The target was a putative DNA-binding protein of the MmcQ/YjbR family from Alphaproteobacteria, possibly a single domain of it.

Target sequence: MRYAEIERFCLSLPATSSVVQWGGVHVFKVGGKMFALLSPMEERPQTLAFKVSDDSFHILTQQDGIAPAPYLAKSHWIQLDKLDLMGAKELKAYLTRAHGLIAAGLSKKKRAELGLAL

The binder was a 124-residue nanobody (VHH), starting from: EVQLVESGGGVVQPGRSLRLSCAASGFSISDDTIHWVRQAPGKGLEWIGNIFDDGSTKYNPSLKSLVTISRDDSTNTLYLQMNSLRAEDTAIYYCAKLNFDPPGVYSGSPPFYWGKGTLVTVSS

Computed backbone of the complex, before any changes:
């Protein structure tokens, strides 16, 4: 997926907001908590980091160009060293799961306020 | 229902070749990324490689020269060709695909559908 397609897809997820921080990093959030980080648009190569399940962390980090995310490895975040390491369907599935994993960590009250079916 | 069934395992001599099959049902293998993984006795899961929906492949760098993944869309079957087999290739071999959650729904389920596996024993 291209940079703008990833951005649009993340923003299409329920109760998602974004903020640009620290030199242009695009931070995608649900309930005020991050689930994905997209590198600055002008950076080359562009990178993407997101939350994964424990099984996905183990399997994905063995793949070329995929590593534990800097500063977030203990929380099972991965980083794609470039944006074309996955097919579009697969990447959308992982981003949807990242959003769900973070949303599941929100309080029941917060999920209800946001209209999340968790 | 999504099912993956591996076959073609058995006892083989070192240096020989073996082709494993993964028969899929409940989805089309041309619509998803499918992975081959293995687990040697007493060890963790090792990722072998994958085939994308467009037919392109990626491999674990440590295995890249020894393995080839292919598929036959008409039989909905994925293949793993292994060459120059070694004792350390003894493992249970699985094919796996992503388990998709709908947006806004998190089930807590494992992220992959798995087959039951097929045992490969490399022994003289």
């Amino acid at each position: 997926m291209r940079y703008a397609e990833i951005e649009r897809f993340c923003l299409s997820l329920p109760a998602t907001s974004s903020v640009v921080q620290w030199g242009g990093v695009h931070v995608f959030k649900v309930g005020g908590k991050m689930f994905a980080l997209l590198s600055p648009m002008e950076e080359r190569p562009q990178t993407l980091a997101f939350k994964v399940s424990d099984d996905s962390f183990h399997i994905l980090t063995q793949q070329d160009g995929i590593a534990p995310a800097p500063y977030l490895a203990k929380s099972h975040w991965i980083q794609l060293d470039k944006l074309d390491l996955m097919g579009a369907k697969e990447l959308k599935a992982y981003l949807t799961r990242a959003h769900g994993l973070i949303a599941a960590g929100l309080s029941k009250k917060k999920r209800a306020e946001l209209g999340l079916a968790l | 229902e999504v099912q993956l069934v591996e076959s073609g395992g058995g006892v083989v001599q070192p240096g020989r070749s073996l082709r494993l099959s993964c028969a899929a049902s409940g989805f089309s293998i041309s619509d998803d990324t499918i992975h081959w993984v293995r687990q040697a006795p007493g060890k963790g899961l090792e990722w072998i490689g994958n085939i994308f929906d467009d037919g392109s492949t990626k491999y674990n760098p440590s295995l890249k020269s020894l393995v080839t993944i292919s598929r036959d869309d008409s039989t909905n079957t994925l293949y793993l060709q292994m060459n120059s087999l070694r004792a350390e290739d003894t493992a249970i071999y699985y094919c796996a695909k992503l388990n998709f959650d709908p947006p806004g729904v998190y089930s807590g389920s494992p992220p992959f559908y798995w087959g039951k596996g097929t045992l490969v024993t490399v022994s003289s």

The site was mostly helical and took in target residues S53 to D64, L85 to A103 and the C-terminal loop, L116 to L118. Numbering is sequential along each chain and follows no antibody scheme. All structures and effects on binding were computed, not measured.

## Candidate 1: P103R+F112W

Relative to the starting design, P103R+F112W was predicted to favor complex formation, and it became the baseline. In CDR3, W112 kept the phenylalanine's packing against target S56 and I59 and added a hydrogen bond to S56, as an indole NH can. R103 lost the proline's contact with target L13 and found no lasting partner. Binder V105 gained target G100, while binder D101 lost its salt bridge to target R97. This comparison alone could not apportion the credit.

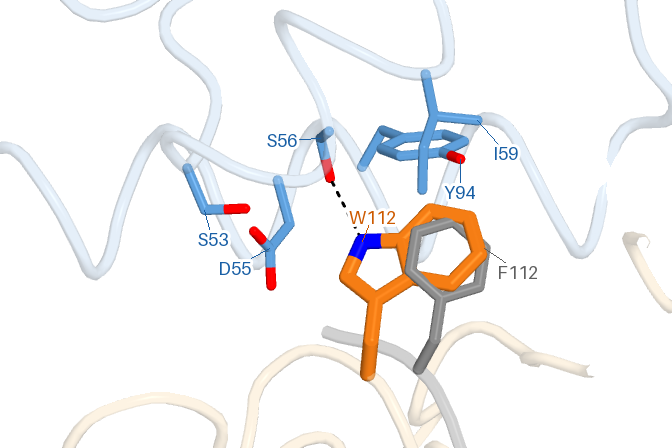
F112W near target S56, I59 and Y94, with the old side chain gray, the new one orange and target residues blue. The close-ups each come from a single predicted structure, whose polar contacts are dashed; the description keeps to bonds found in a majority of the models.

## Candidate 2: F52R

The F52R variant engaged the target more strongly than the baseline in the prediction, and was carried forward. This CDR2 position went from grazing target E90 to grazing M86 and G87, and binder K58 lost a hydrogen bond to the backbone of target D64. These contacts did not explain the gain.

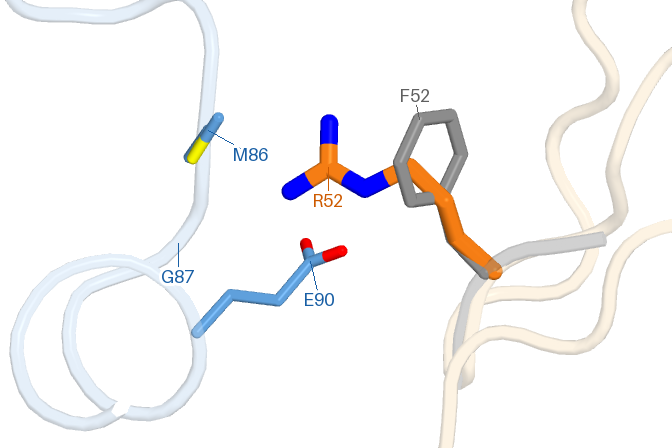
F52R beside target M86, G87 and E90.

## Candidate 3: F100H

F100H was expected to leave the binder about as able to bind, so the baseline stood. Histidine lay against target K89 and A93 as phenylalanine had, although binder Y106 lost target G100. This CDR3 position apparently tolerated a more polar ring.

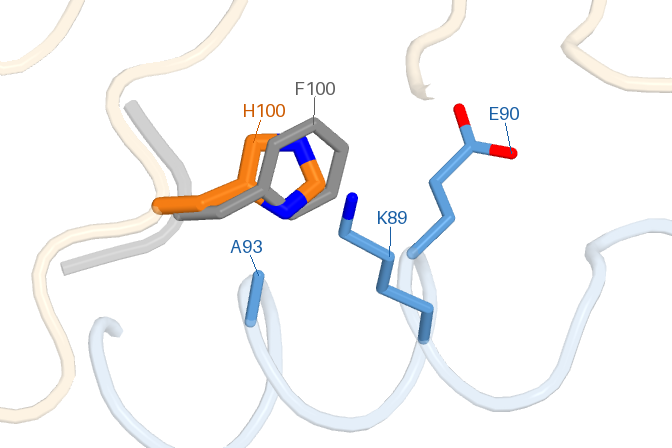
F100H beside target K89, E90 and A93.

## Candidate 4: G104E+Y106M

Carrying G104E+Y106M, the nanobody was modelled as a weaker binder than the baseline, and the pair was dropped. In CDR3, G104 had brushed target R97, whereas E104 made no stable contact. M106 retained target G100, A117 and L118 but lost A103, and binder N99 gained a backbone hydrogen bond to target R97. Losing either the flexible glycine or the aromatic ring could have been responsible.

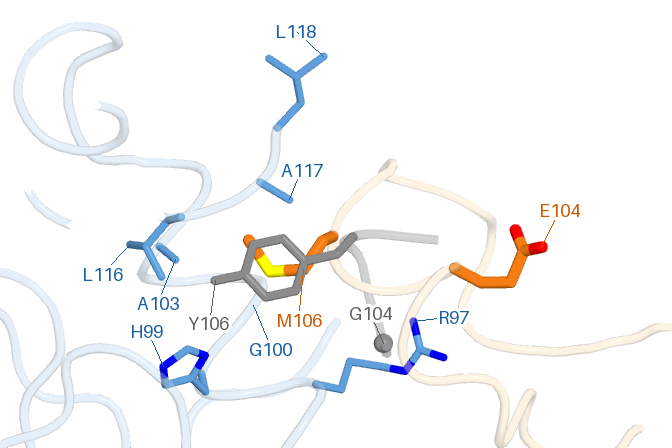
G104E+Y106M with target R97, G100, A103, A117 and L118.

## Candidate 5: W112Y

Relative to the baseline, W112Y was predicted to strongly disfavor complex formation, so tryptophan stayed. Tyrosine hydrogen-bonded to target S53 and S56 and reached D55 and R97, but left I59. Binder L98 shifted from target Y94 to I59, and binder F100 lost target K89 and A93. The hydroxyl may have drawn the ring toward polar partners at the expense of packing across CDR3.

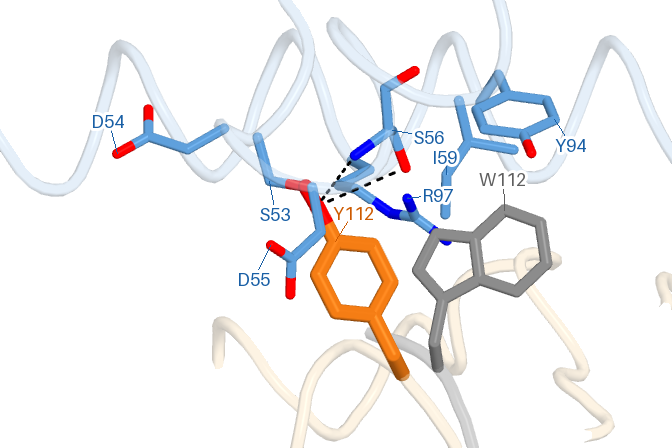
W112Y among target S53, D55, S56, I59 and R97.

## Candidate 6: R52F+V105Y

The R52F+V105Y variant was computed to engage the target less strongly than the baseline, and was set aside. F52 only skimmed target L85, M86, G87 and E90. In CDR3, Y105 rested on target G100 and L101, where valine had met R97 and G100. Undoing the favorable F52R could account for the decline, leaving the tyrosine's own effect unclear.

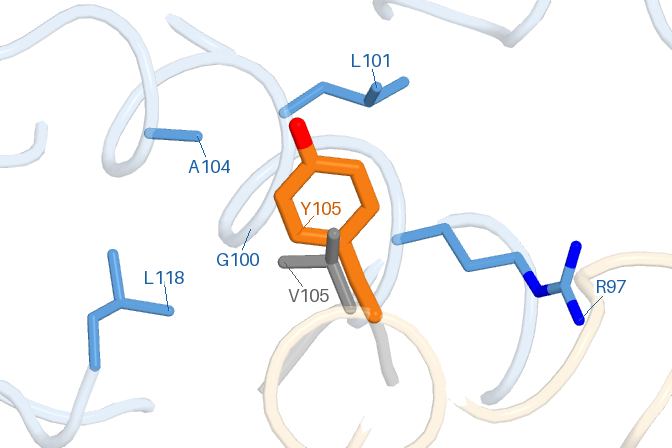
V105Y near target R97, G100 and L101.

## Candidate 7: H35W

H35W was expected to leave the binder less able to bind, and was not kept. The CDR1 histidine had lightly touched target I59, Q63 and E90, while tryptophan pressed against I59 and L60. Binder N99 gained a backbone hydrogen bond to target R97, but binder V37, N60 and Y106 lost contacts with target I59, Q62 and G100, respectively. The bulky ring probably made room for itself by disturbing the surrounding fit.

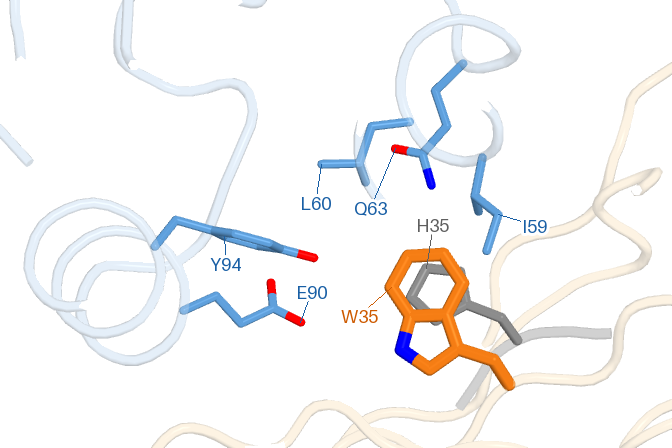
H35W with target I59, L60, Q63 and E90.

## Candidate 8: Y106W

With Y106W, predicted binding was much the same, and the baseline was retained. Tryptophan preserved the tyrosine's contacts with target G100, A103, A117 and L118 and extended to R111. There seemed to be room for a larger ring by the target's C-terminus, but no reward for it.

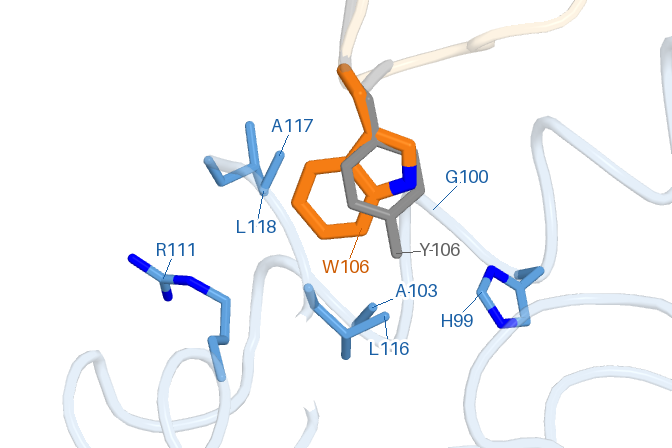
Y106W near target G100, A103, R111, A117 and L118.

## Candidate 9: F100T

Compared with the baseline, F100T was modelled as favoring complex formation, and this candidate became the new baseline. Threonine kept target A93 and gave up K89, while binder H35 now packed against target I59. A smaller side chain may have let the nanobody settle more closely elsewhere, which would also fit the neutral result with histidine, another ring.

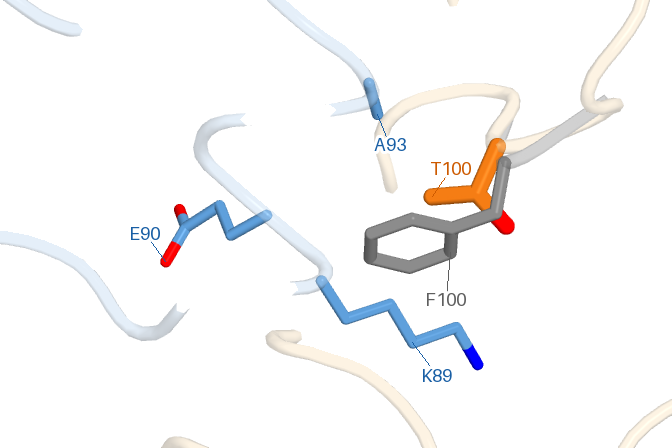
F100T beside target K89, E90 and A93.

## Candidate 10: W112F

The W112F variant engaged the target less strongly than the baseline in the prediction, and was dropped. Phenylalanine covered the same target residues, D55, S56 and I59, but could not hydrogen-bond to S56. New packing of binder L98, T100 and P111 against target E90, K89 and R97, respectively, did not compensate. This reversal isolated the tryptophan's benefit, which plausibly came from its NH and broader ring.

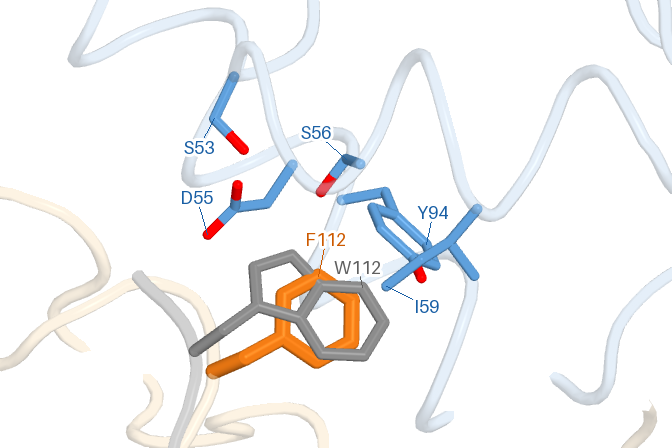
W112F among target D55, S56 and I59.

## Candidate 11: D31E

D31E was predicted to leave the binder about equally able to bind, and aspartate was retained. Both residues at this CDR1 position hydrogen-bonded to target K89 through their own backbone, so lengthening the acidic side chain presumably mattered little.

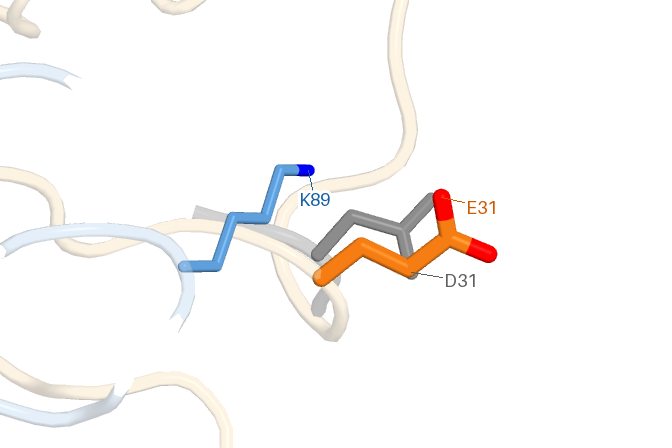
D31E next to target K89.

## Candidate 12: Y106F

Carrying Y106F, the nanobody was expected to bind about as well as the baseline, which stayed in place. In this baseline, tyrosine lay against target A117 and L118. Phenylalanine added G100 and A103, and binder P61 picked up target D64. The hydroxyl appeared dispensable on this largely nonpolar patch.

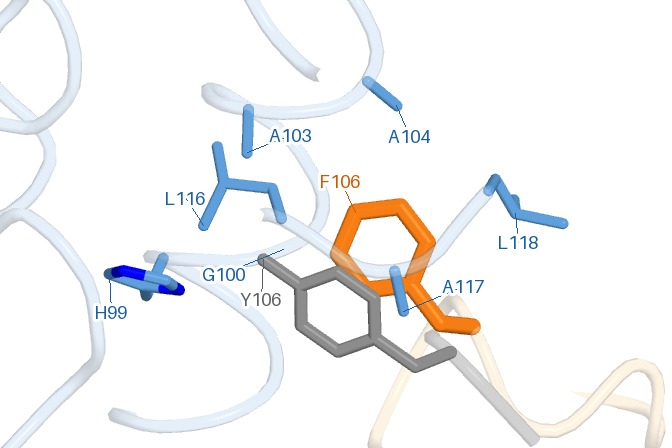
Y106F with target G100, A103, A117 and L118.

## Candidate 13: N99G

Relative to the baseline, N99G was computed to disfavor complex formation, and was discarded. Either residue made only glancing contact with target R97. However, binder T100 lost target A93 and binder Y106 lost target A117, while binder W112 gained target Y94. Asparagine may have supported a CDR3 shape that the more flexible glycine could not hold.

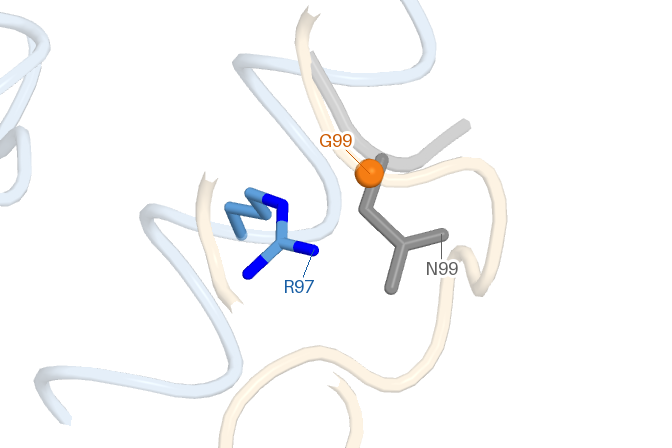
N99G next to target R97.

## Candidate 14: W112D

The W112D variant was predicted to engage the target far less strongly than the baseline, and was not kept. Aspartate formed a hydrogen bond to target S53 and a salt bridge with R97 but abandoned the packing against D55, S56 and I59. Binder H35 and V105 also lost target I59 and L101, respectively. As with tyrosine, new polar bonds seemed a poor exchange for a ring lying on I59.

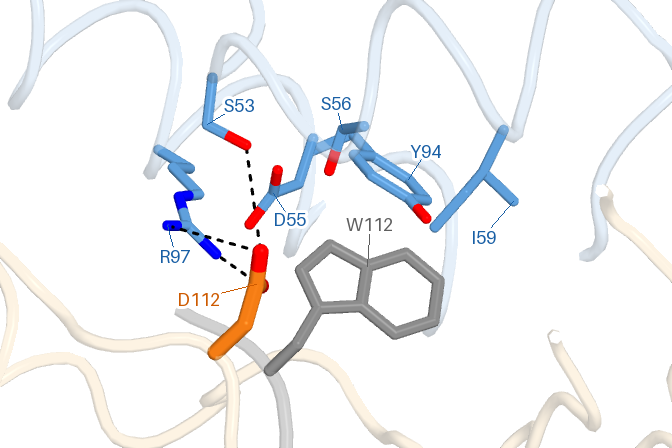
W112D among target S53, S56, I59 and R97.

## Candidate 15: G104Y+V105E

G104Y+V105E was expected to leave the binder less able to bind, so the baseline held. Y104 packed against target R97, and binder P111 gained a backbone hydrogen bond to the same arginine. E105 lost the valine's hold on target G100 and L101 and merely brushed L118. A charge may have suited that nonpolar surface poorly, or the loop may have needed its glycine; the pair could not separate these explanations.

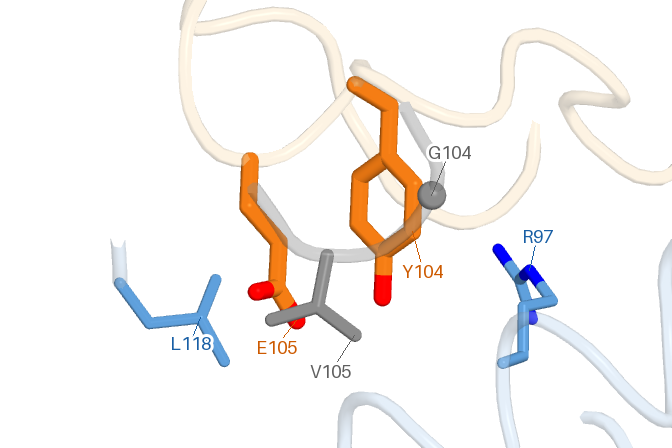
G104Y+V105E near target R97 and L118, with the old binder laid onto the new pose.

## Candidate 16: V105A

With V105A, modelled binding was about level with the baseline, and valine was retained. Alanine met target T96 instead of G100 and L101. Binder Y106 traded target A117 for T96, and binder P111 gained target S53. The loop seemed able to find a comparable alternative fit.

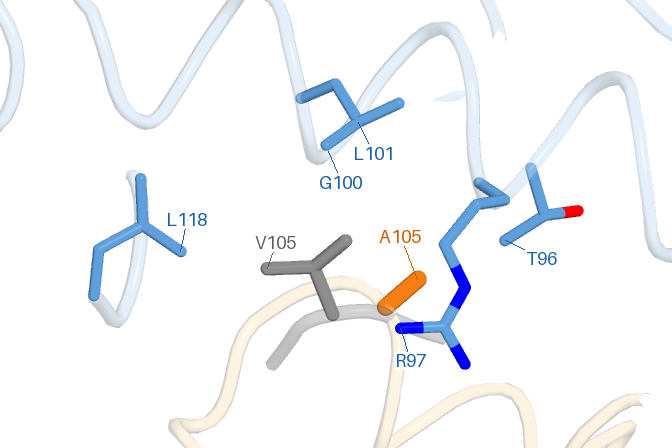
V105A near target T96, G100 and L101.

## Final design

The best design was candidate 9, carrying F52R+F100T+P103R+F112W. It was predicted to bind far better than the start, with moderate confidence in its modelled interface.

Final sequence: EVQLVESGGGVVQPGRSLRLSCAASGFSISDDTIHWVRQAPGKGLEWIGNIRDDGSTKYNPSLKSLVTISRDDSTNTLYLQMNSLRAEDTAIYYCAKLNTDPRGVYSGSPPWYWGKGTLVTVSS

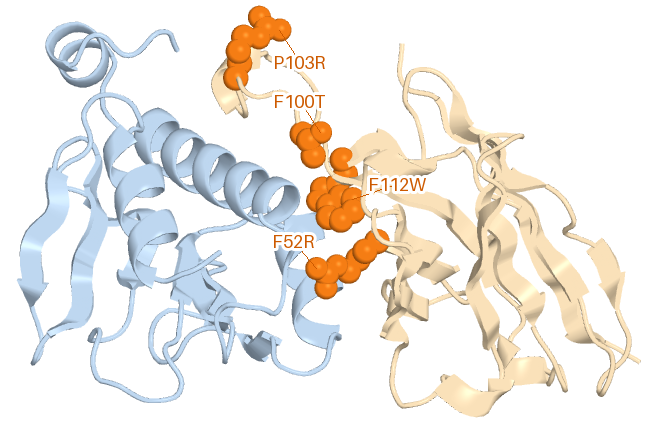
The whole final complex, with the target pale blue, the binder pale orange and side chains that differ from the start as orange spheres.

## What the predictions favored

The predictions favored a binder that surrounded target I59, here with H35, V37, W47, W112 and W114. Binder position 112 was the most sensitive tested and preferred tryptophan, which combined that packing with a hydrogen bond to target S56. The framework also hydrogen-bonded to target Q62, and binder D32 and T33 paired with target K89 and E90, although these binder residues were never varied.

Elsewhere on the binder, the predictions preferred arginine over phenylalanine at 52 and a small threonine over a ring at 100. They accepted tyrosine, phenylalanine or tryptophan at 106, valine or alanine at 105, and either acidic residue at 31.

They disfavored tyrosine or aspartate at 112 most, followed by phenylalanine there, tryptophan at 35, glycine at 99 and both pairs that replaced G104. Added polar contacts generally did not pay when existing packing was lost.